# Mutating a nanobody against a STAS domain

The target was a STAS domain-containing protein from the Bacteroidota/Chlorobiota group.

Target sequence: MMVSHQNAKAASIQLGTNVLGGADAVEFSTLVRELGDKGVTTLVIDMSNVQIMNSSGLGMLVASLSTMRKFGGTVKFAAVPEKVQTLLTMTHLNSVFQMYPTTQEALDSQ

Starting nanobody, numbered sequentially along the chain: QVQLVESGGGLVQAGGSLRLSCVVSGSTFSFFIAGWYRQAPGKQRELVAAITGGGSTAYVDSVKGRFTISKDNAKKTVYLQMNSLKPEDTADYFCNLLPGPSIGDSVWGQGTQVTVSS

In silico complex, binder last:
Amino acid sequence: MMVSHQNAKAASIQLGTNVLGGADAVEFSTLVRELGDKGVTTLVIDMSNVQIMNSSGLGMLVASLSTMRKFGGTVKFAAVPEKVQTLLTMTHLNSVFQMYPTTQEALDSQ
Amino acid sequence: QVQLVESGGGLVQAGGSLRLSCVVSGSTFSFFIAGWYRQAPGKQRELVAAITGGGSTAYVDSVKGRFTISKDNAKKTVYLQMNSLKPEDTADYFCNLLPGPSIGDSVWGQGTQVTVSS
């Protein structure tokens, strides 16, 4: 996972190819909490590299929104692959996340 | 085989409260995501709230601040507390549970009707 800061309040995390939970979910949740502690209120999850995601991956995304909301912030998705868009639509989780074609568009949105 | 039974719906006046219950049977109470969904007459089914097995929650904007999703592991139950109810909340409410790593394994309940009179 790769973290980039746009400024003090906005950052992005680029996910790896396999979003299946486990140790990666623990690392991801730690990063989200650390960003919130540092004052980040807009978190963009860049999914351009994602090839496979399962139920644990979706739960990880829901947990990130819950965490950022506790810090007064929000989570946005960028570059969501068709397979992940299908998973979000099947669960209707697409209703709770704002999605953008690119990370920069997500960071620039308001 | 996992089965879900919703209850707690009914008729209530605007501004009132209801608590919906979704009792899970046929497995240990272990899931990746559970959710409450609703379908109003003539509309598509939509998510209302979701909860992870770890207790993290998400809400659609229309219910944020009014509805609370929670769980009780001992009772194998997922709850939806609905406060400050509006006529727009009138719908059939459904529970869905995703028990395994495959999203295709999700399970739906039969639903419970909520009617909010003005």

Every structure and binding outcome here was predicted by computation, and none was measured.

Round 1. Mutating Ser102 to Asn, Ile103 to Arg and Gly104 to Arg in CDR3 gave a variant that underperformed the starting design in silico. Ile103 had rested against the target's Ser55, Leu58 and Leu87, whereas none of the new residues held a contact. The binder's Leu98 and Pro101 also lost their hold on Ser55. A charge probably suited the leucine patch poorly, though no mutation was isolated.

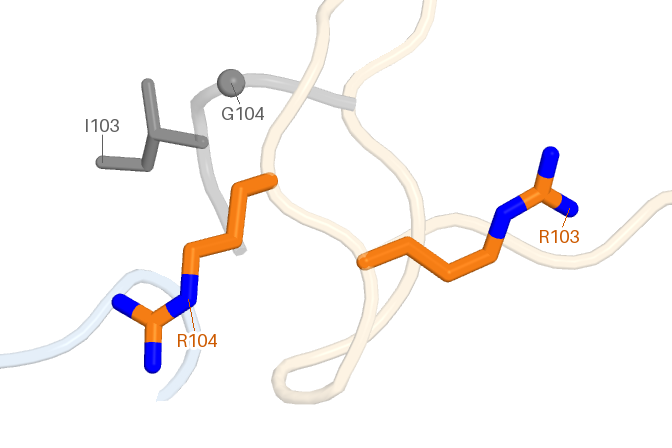
Ile103 to Arg and Gly104 to Arg, with the old binder laid onto the new pose, old side chains gray, new ones orange and no target residue (blue in other close-ups) near enough to draw. Only one of the repeated predictions is pictured each time, with dashes for its possible hydrogen bonds; the text counts only contacts that most of the models share.

Round 2. Ser30 to Asn, in CDR1, left predicted binding about the same. Neither side chain made steady contact with the target, and the mutation was not kept.

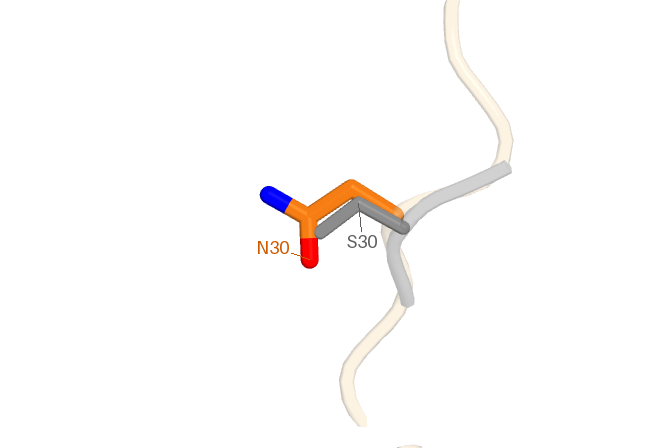
Ser30 to Asn, with no target residue in range.

Round 3. With Tyr59 to Leu in CDR2, the variant roughly matched the starting design in silico and was set aside. Tyrosine had grazed the target's Val96, and leucine only brushed Val96 and Arg69. The binder's Leu98 lost contact with target Ser55 at no evident cost.

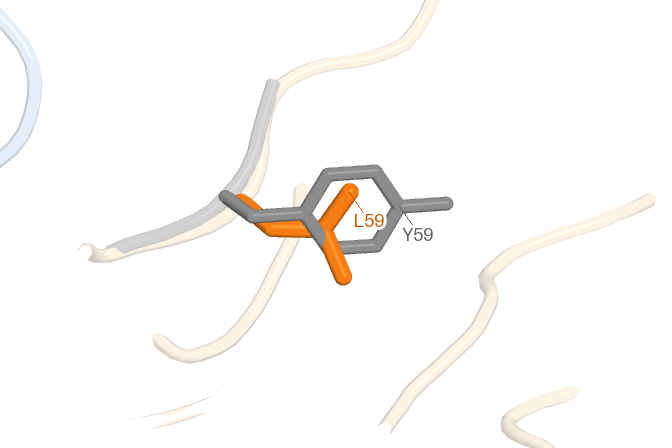
Tyr59 to Leu, with no target residue in range.

Round 4. Gly104 to Arg, alone, outperformed the starting design in silico and became the working design. Neither residue touched the target steadily, but neighboring Ile103 gained contact with target Thr91. Replacing a flexible glycine may have steadied CDR3. The result suggested that the loss in round 1 involved the other mutations.

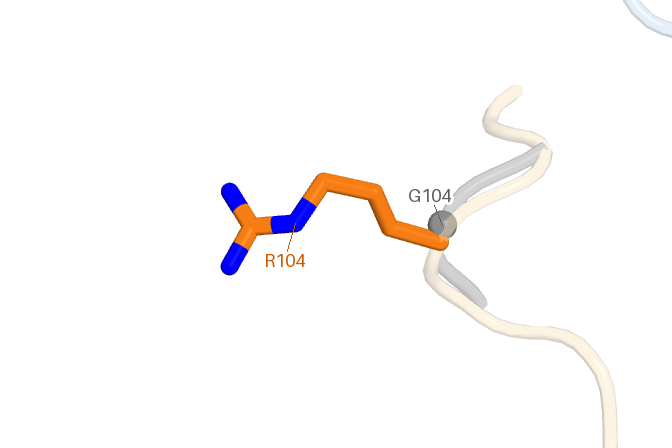
Gly104 to Arg, with no target residue in range.

Round 5. Ala58 to Val, in CDR2, outperformed the working design in silico and was carried forward. Alanine had scarcely reached the target's Val62, Leu65, Arg69 and Val96, while valine settled against Val62 and Leu65, apparently filling a nonpolar gap. The binder's Tyr37 also gained packing against target Thr91, and its Thr57 formed a backbone hydrogen bond to target Ser66.

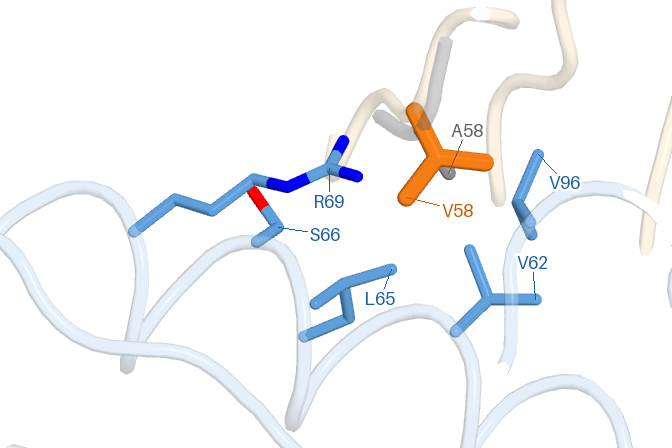
Ala58 to Val beside target Val62, Leu65, Ser66, Arg69 and Val96.

Round 6. Changing Ile33 to Phe in CDR1 produced a variant that underperformed badly in silico. Isoleucine had lain against the target's Leu58 and Gly59. The ring met target Leu93 instead, and the binder's Thr57 lost its hydrogen bond to Ser66. A helical glycine allows a close approach, which the larger side chain probably obstructed.

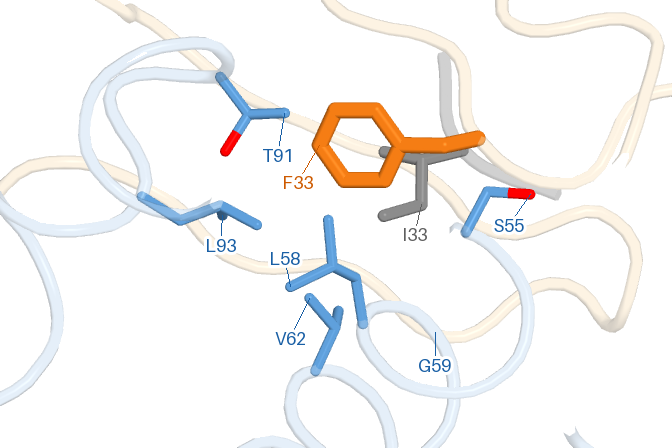
Ile33 to Phe among target Ser55, Leu58, Gly59, Val62, Thr91 and Leu93.

Round 7. Thr52 to Asp, in CDR2, underperformed severely in silico. Threonine had covered the target's Gly59 and Val62, but with aspartate no reliable complex was predicted. That surface offered no positive partner, so burying a carboxylate there was probably costly.

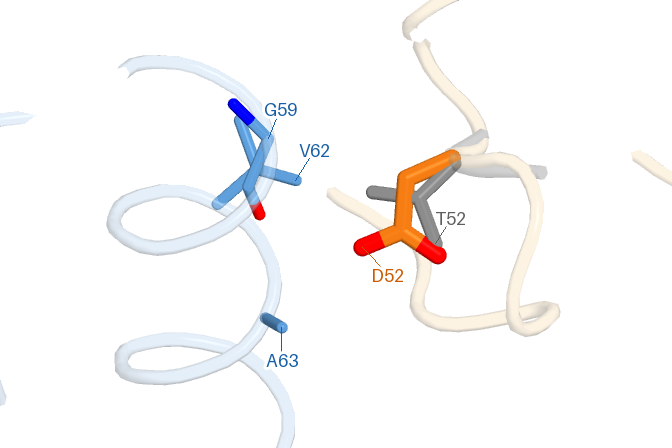
Thr52 to Asp, laid onto the earlier pose, near target Gly59, Val62 and Ala63.

Round 8. When Val58 was mutated to Trp, the variant fell far behind the working design in silico. Valine's fit against target Val62 and Leu65 gave way to an uncertain binding mode. Tryptophan is hydrophobic too, but it was presumably too large for the space.

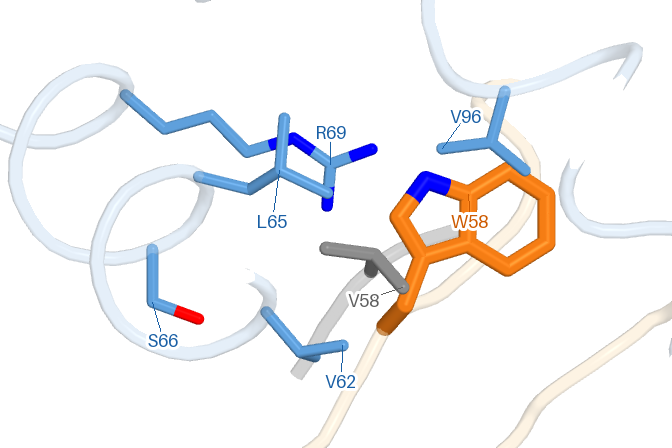
Val58 to Trp beside target Val62, Leu65, Ser66, Arg69 and Val96.

Round 9. Together, Phe32 to Ser, Thr52 to His and Ser56 to Gln underperformed by a wide margin in silico. In CDR1, Ser32 still touched target Ser55 but replaced the ring's packing on target Ser56 with a hydrogen bond. His52 kept target Gly59 and traded Val62 for Ala63. Gln56 retained contact with target Ala63, reached Ser66, and hydrogen-bonded to Thr67 and the Ala63 backbone. The new polar bonds perhaps failed to repay the lost nonpolar packing, but no single mutation could be blamed.

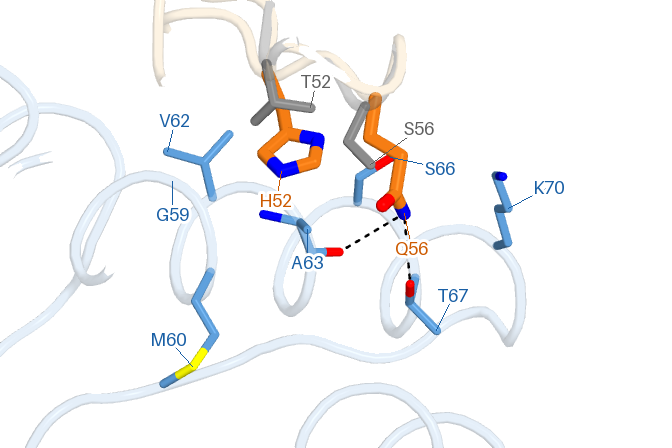
Ser56 to Gln and Thr52 to His near target Gly59, Val62, Ala63, Ser66 and Thr67.

Round 10. The combination of Tyr59 to Asp, Ser102 to Tyr and Ile103 to Phe underperformed in silico. Asp59 turned a glancing contact with target Arg69 into a salt bridge and a backbone hydrogen bond. Tyr102, like serine, only skimmed target Ser55. Phe103 kept the target's Ser55, Leu58 and Leu87, exchanging Met90 for Asn54 and Thr91, while the binder's Val58 gained target Ser66. These mostly promising contacts did not explain the decline.

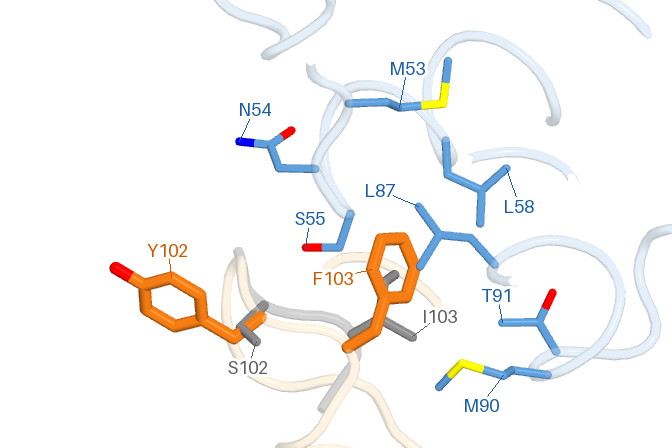
Ile103 to Phe and Ser102 to Tyr near target Asn54, Ser55, Leu58, Leu87, Met90 and Thr91.

Round 11. Val58 to His heavily underperformed the working design in silico. No dependable pose emerged to replace valine's packing on target Val62 and Leu65. A polar ring seemed to suit the site in neither shape nor chemistry.

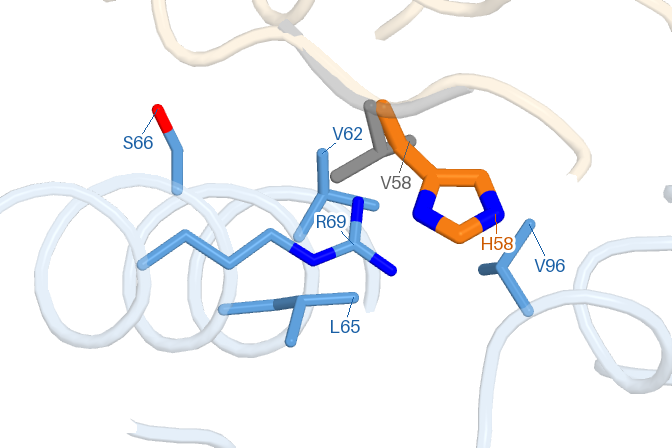
Val58 to His, laid onto the earlier pose, near target Val62, Leu65, Ser66, Arg69 and Val96.

Round 12. Shortening Ile103 to Val gave a variant that outperformed in silico and became the working design. Isoleucine had touched the target's Ser55, Leu58, Leu87 and Met90, and valine retained only Leu87 and Met90. The smaller branched side chain may have let CDR3 sit more comfortably, although the contacts alone did not account for the gain.

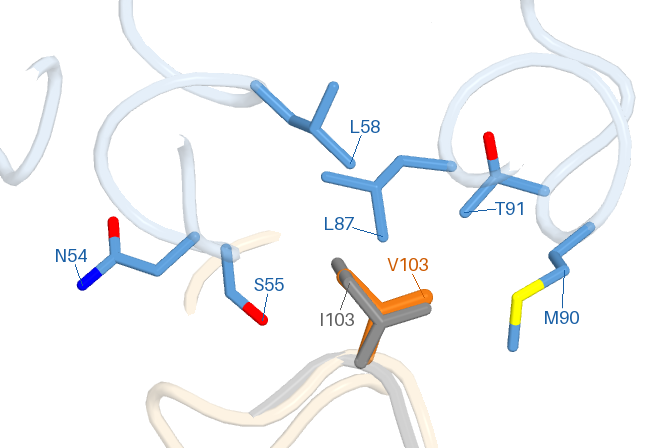
Ile103 to Val among target Asn54, Ser55, Leu58, Leu87, Met90 and Thr91.

Round 13. Ser102 to Asp, on its own, underperformed in silico. Serine's faint contact with target Ser55 vanished, and CDR1 changed partners. Its Phe32 left target Ser56 for Asn54, Leu58 and a backbone hydrogen bond to Ser55, while its Ile33 lost target Leu58 and Gly59. The cost in this background therefore appeared to be indirect.

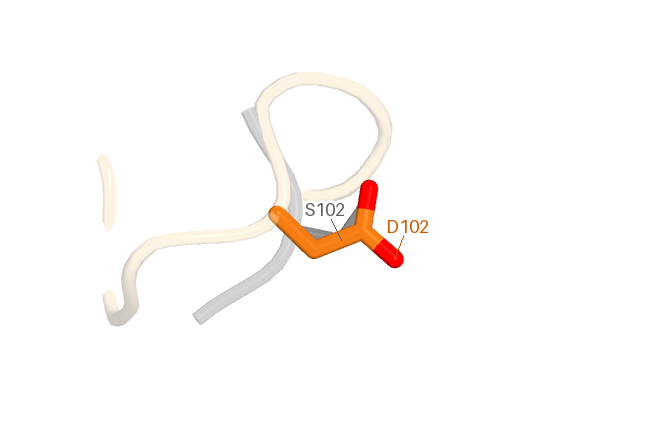
Ser102 to Asp, with the old binder laid onto the new pose and no target residue in range.

Round 14. After mutation of Gly100 to Asp in CDR3, the variant underperformed sharply in silico. Glycine's backbone had hydrogen-bonded to target Ser55, but aspartate held no contact and the nanobody shifted. Its Phe32 moved from target Ser56 to Asn54, Leu58 and Leu87, and its Ile33 again lost target Leu58 and Gly59. The loop may have needed glycine's small size or conformational freedom to reach Ser55.

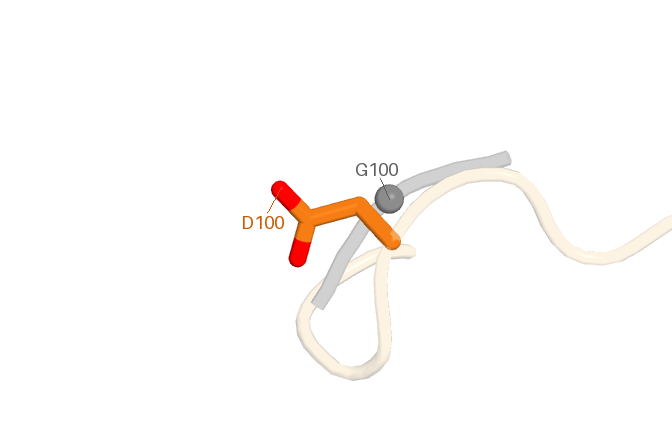
Gly100 to Asp, with the old binder laid onto the new pose and no target residue in range.

Round 15. Val58 to Gln likewise underperformed greatly in silico. The model could no longer place the nanobody with confidence. Glutamine has no ring, so its polar amide or its length was the likely mismatch with target Val62 and Leu65.

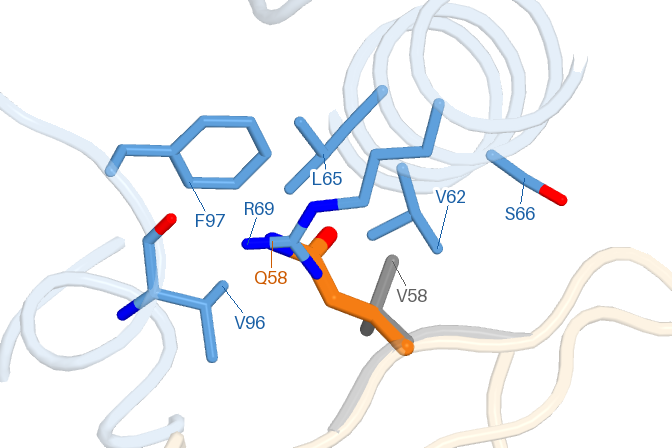
Val58 to Gln, laid onto the earlier pose, near target Val62, Leu65, Ser66, Arg69, Val96 and Phe97.

Round 16. Ala50 to Lys, in CDR2, left the variant far below the working design in silico. Alanine had only lightly touched target Leu93, yet lysine yielded no credible pose. The light contact probably concealed a tight nonpolar space with no room for a long, charged side chain.

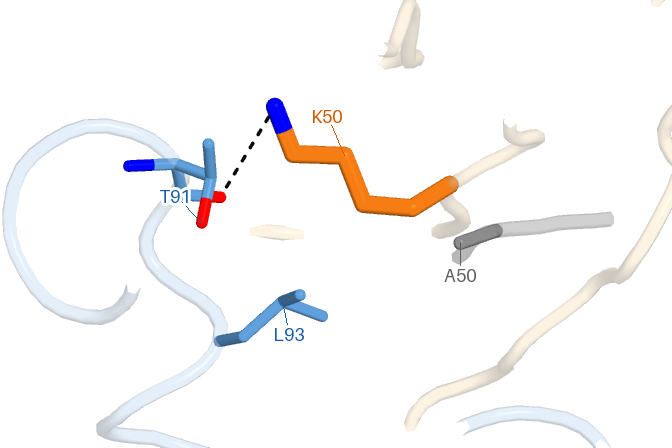
Ala50 to Lys near target Thr91 and Leu93.

Round 17. Ser30 to Asn, Val58 to Ile and Ser102 to Asp jointly outperformed the working design in silico, and all were kept. Ile58 extended valine's packing on target Val62 and Leu65 to Ser66 and Val96. Asn30 made no steady contact, and Asp102, like serine, merely grazed target Ser55. The binder's Val103 exchanged target Met90 for Ser55. Since Asn30 had been neutral alone and Asp102 unfavorable, isoleucine was the likeliest contributor, but it was never tested separately.

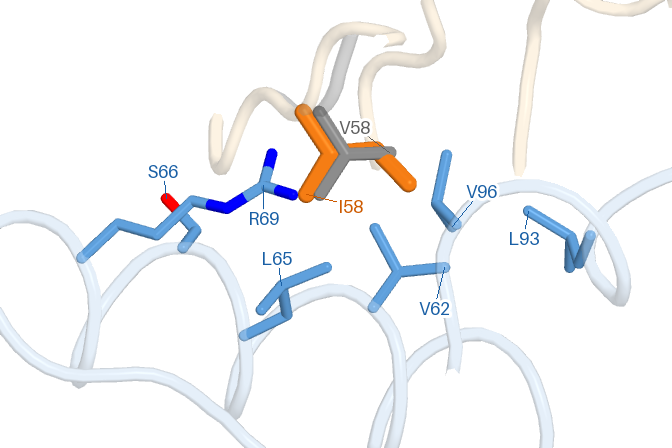
Val58 to Ile among target Val62, Leu65, Ser66, Arg69, Leu93 and Val96.

Round 18. The binder's Ser56 to Thr mutation, in CDR2, underperformed drastically in silico. Serine had sat against target Ala63, whereas threonine met Gly59 and Val62 in a shifted pose. The binder's Phe32 left target Ser56 for Asn54, Leu58 and a backbone hydrogen bond to Ser55, and its Ile33 lost target Leu58 and Gly59. One added methyl group was apparently enough to disturb a close fit.

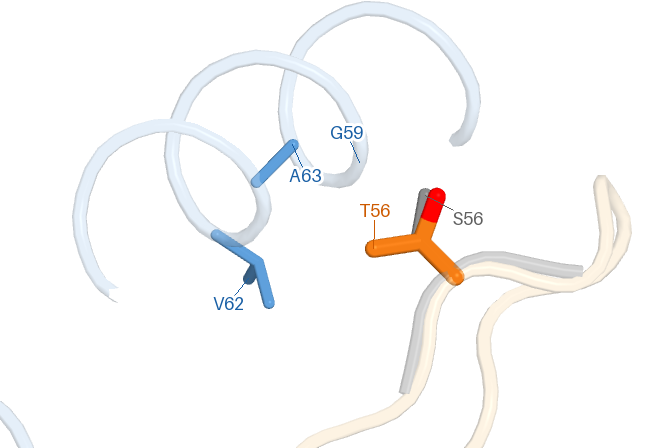
Ser56 to Thr, with the old binder laid onto the new pose, near target Gly59, Val62 and Ala63.

The best design was that of round 17, carrying Ser30 to Asn, Ala58 to Ile, Ser102 to Asp, Ile103 to Val and Gly104 to Arg. It far outperformed the start in silico, with a confidently predicted interface.

Final sequence: QVQLVESGGGLVQAGGSLRLSCVVSGSTFNFFIAGWYRQAPGKQRELVAAITGGGSTIYVDSVKGRFTISKDNAKKTVYLQMNSLKPEDTADYFCNLLPGPDVRDSVWGQGTQVTVSS

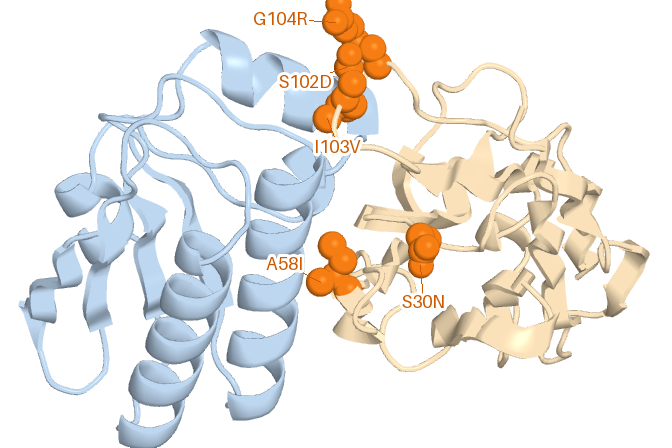
The final complex, with the target pale blue, the binder pale orange and side chains that differ from the start as orange spheres.

Against this largely helical site, the predictions favored compact nonpolar side chains and backbone hydrogen bonds. Binder position 58 did best with valine or isoleucine against target Val62 and Leu65, and position 103 with valine near target Leu87. Ile33 and Thr52 covered the target's Leu58, Gly59 and Val62, while small residues suited binder positions 50 and 56. Gly100 and Pro101 anchored target Ser55 through their backbones, and Arg104 appeared to help indirectly. The binder's Thr57 and Tyr59 made backbone hydrogen bonds to target Ser66 and Arg69. Its Phe32 lay on target Ser55 and Ser56, and its framework Tyr37 and Leu47 held the target's Thr91 to Leu93 stretch.

The predictions disfavored rings at binder positions 33 and 58, polar groups at 58, charges at 50, 52 and 100, and extra bulk at 56. Variants that pulled Ile33 away from target Leu58 and Gly59 consistently underperformed, and added hydrogen bonds or a salt bridge were no assurance of better predicted binding.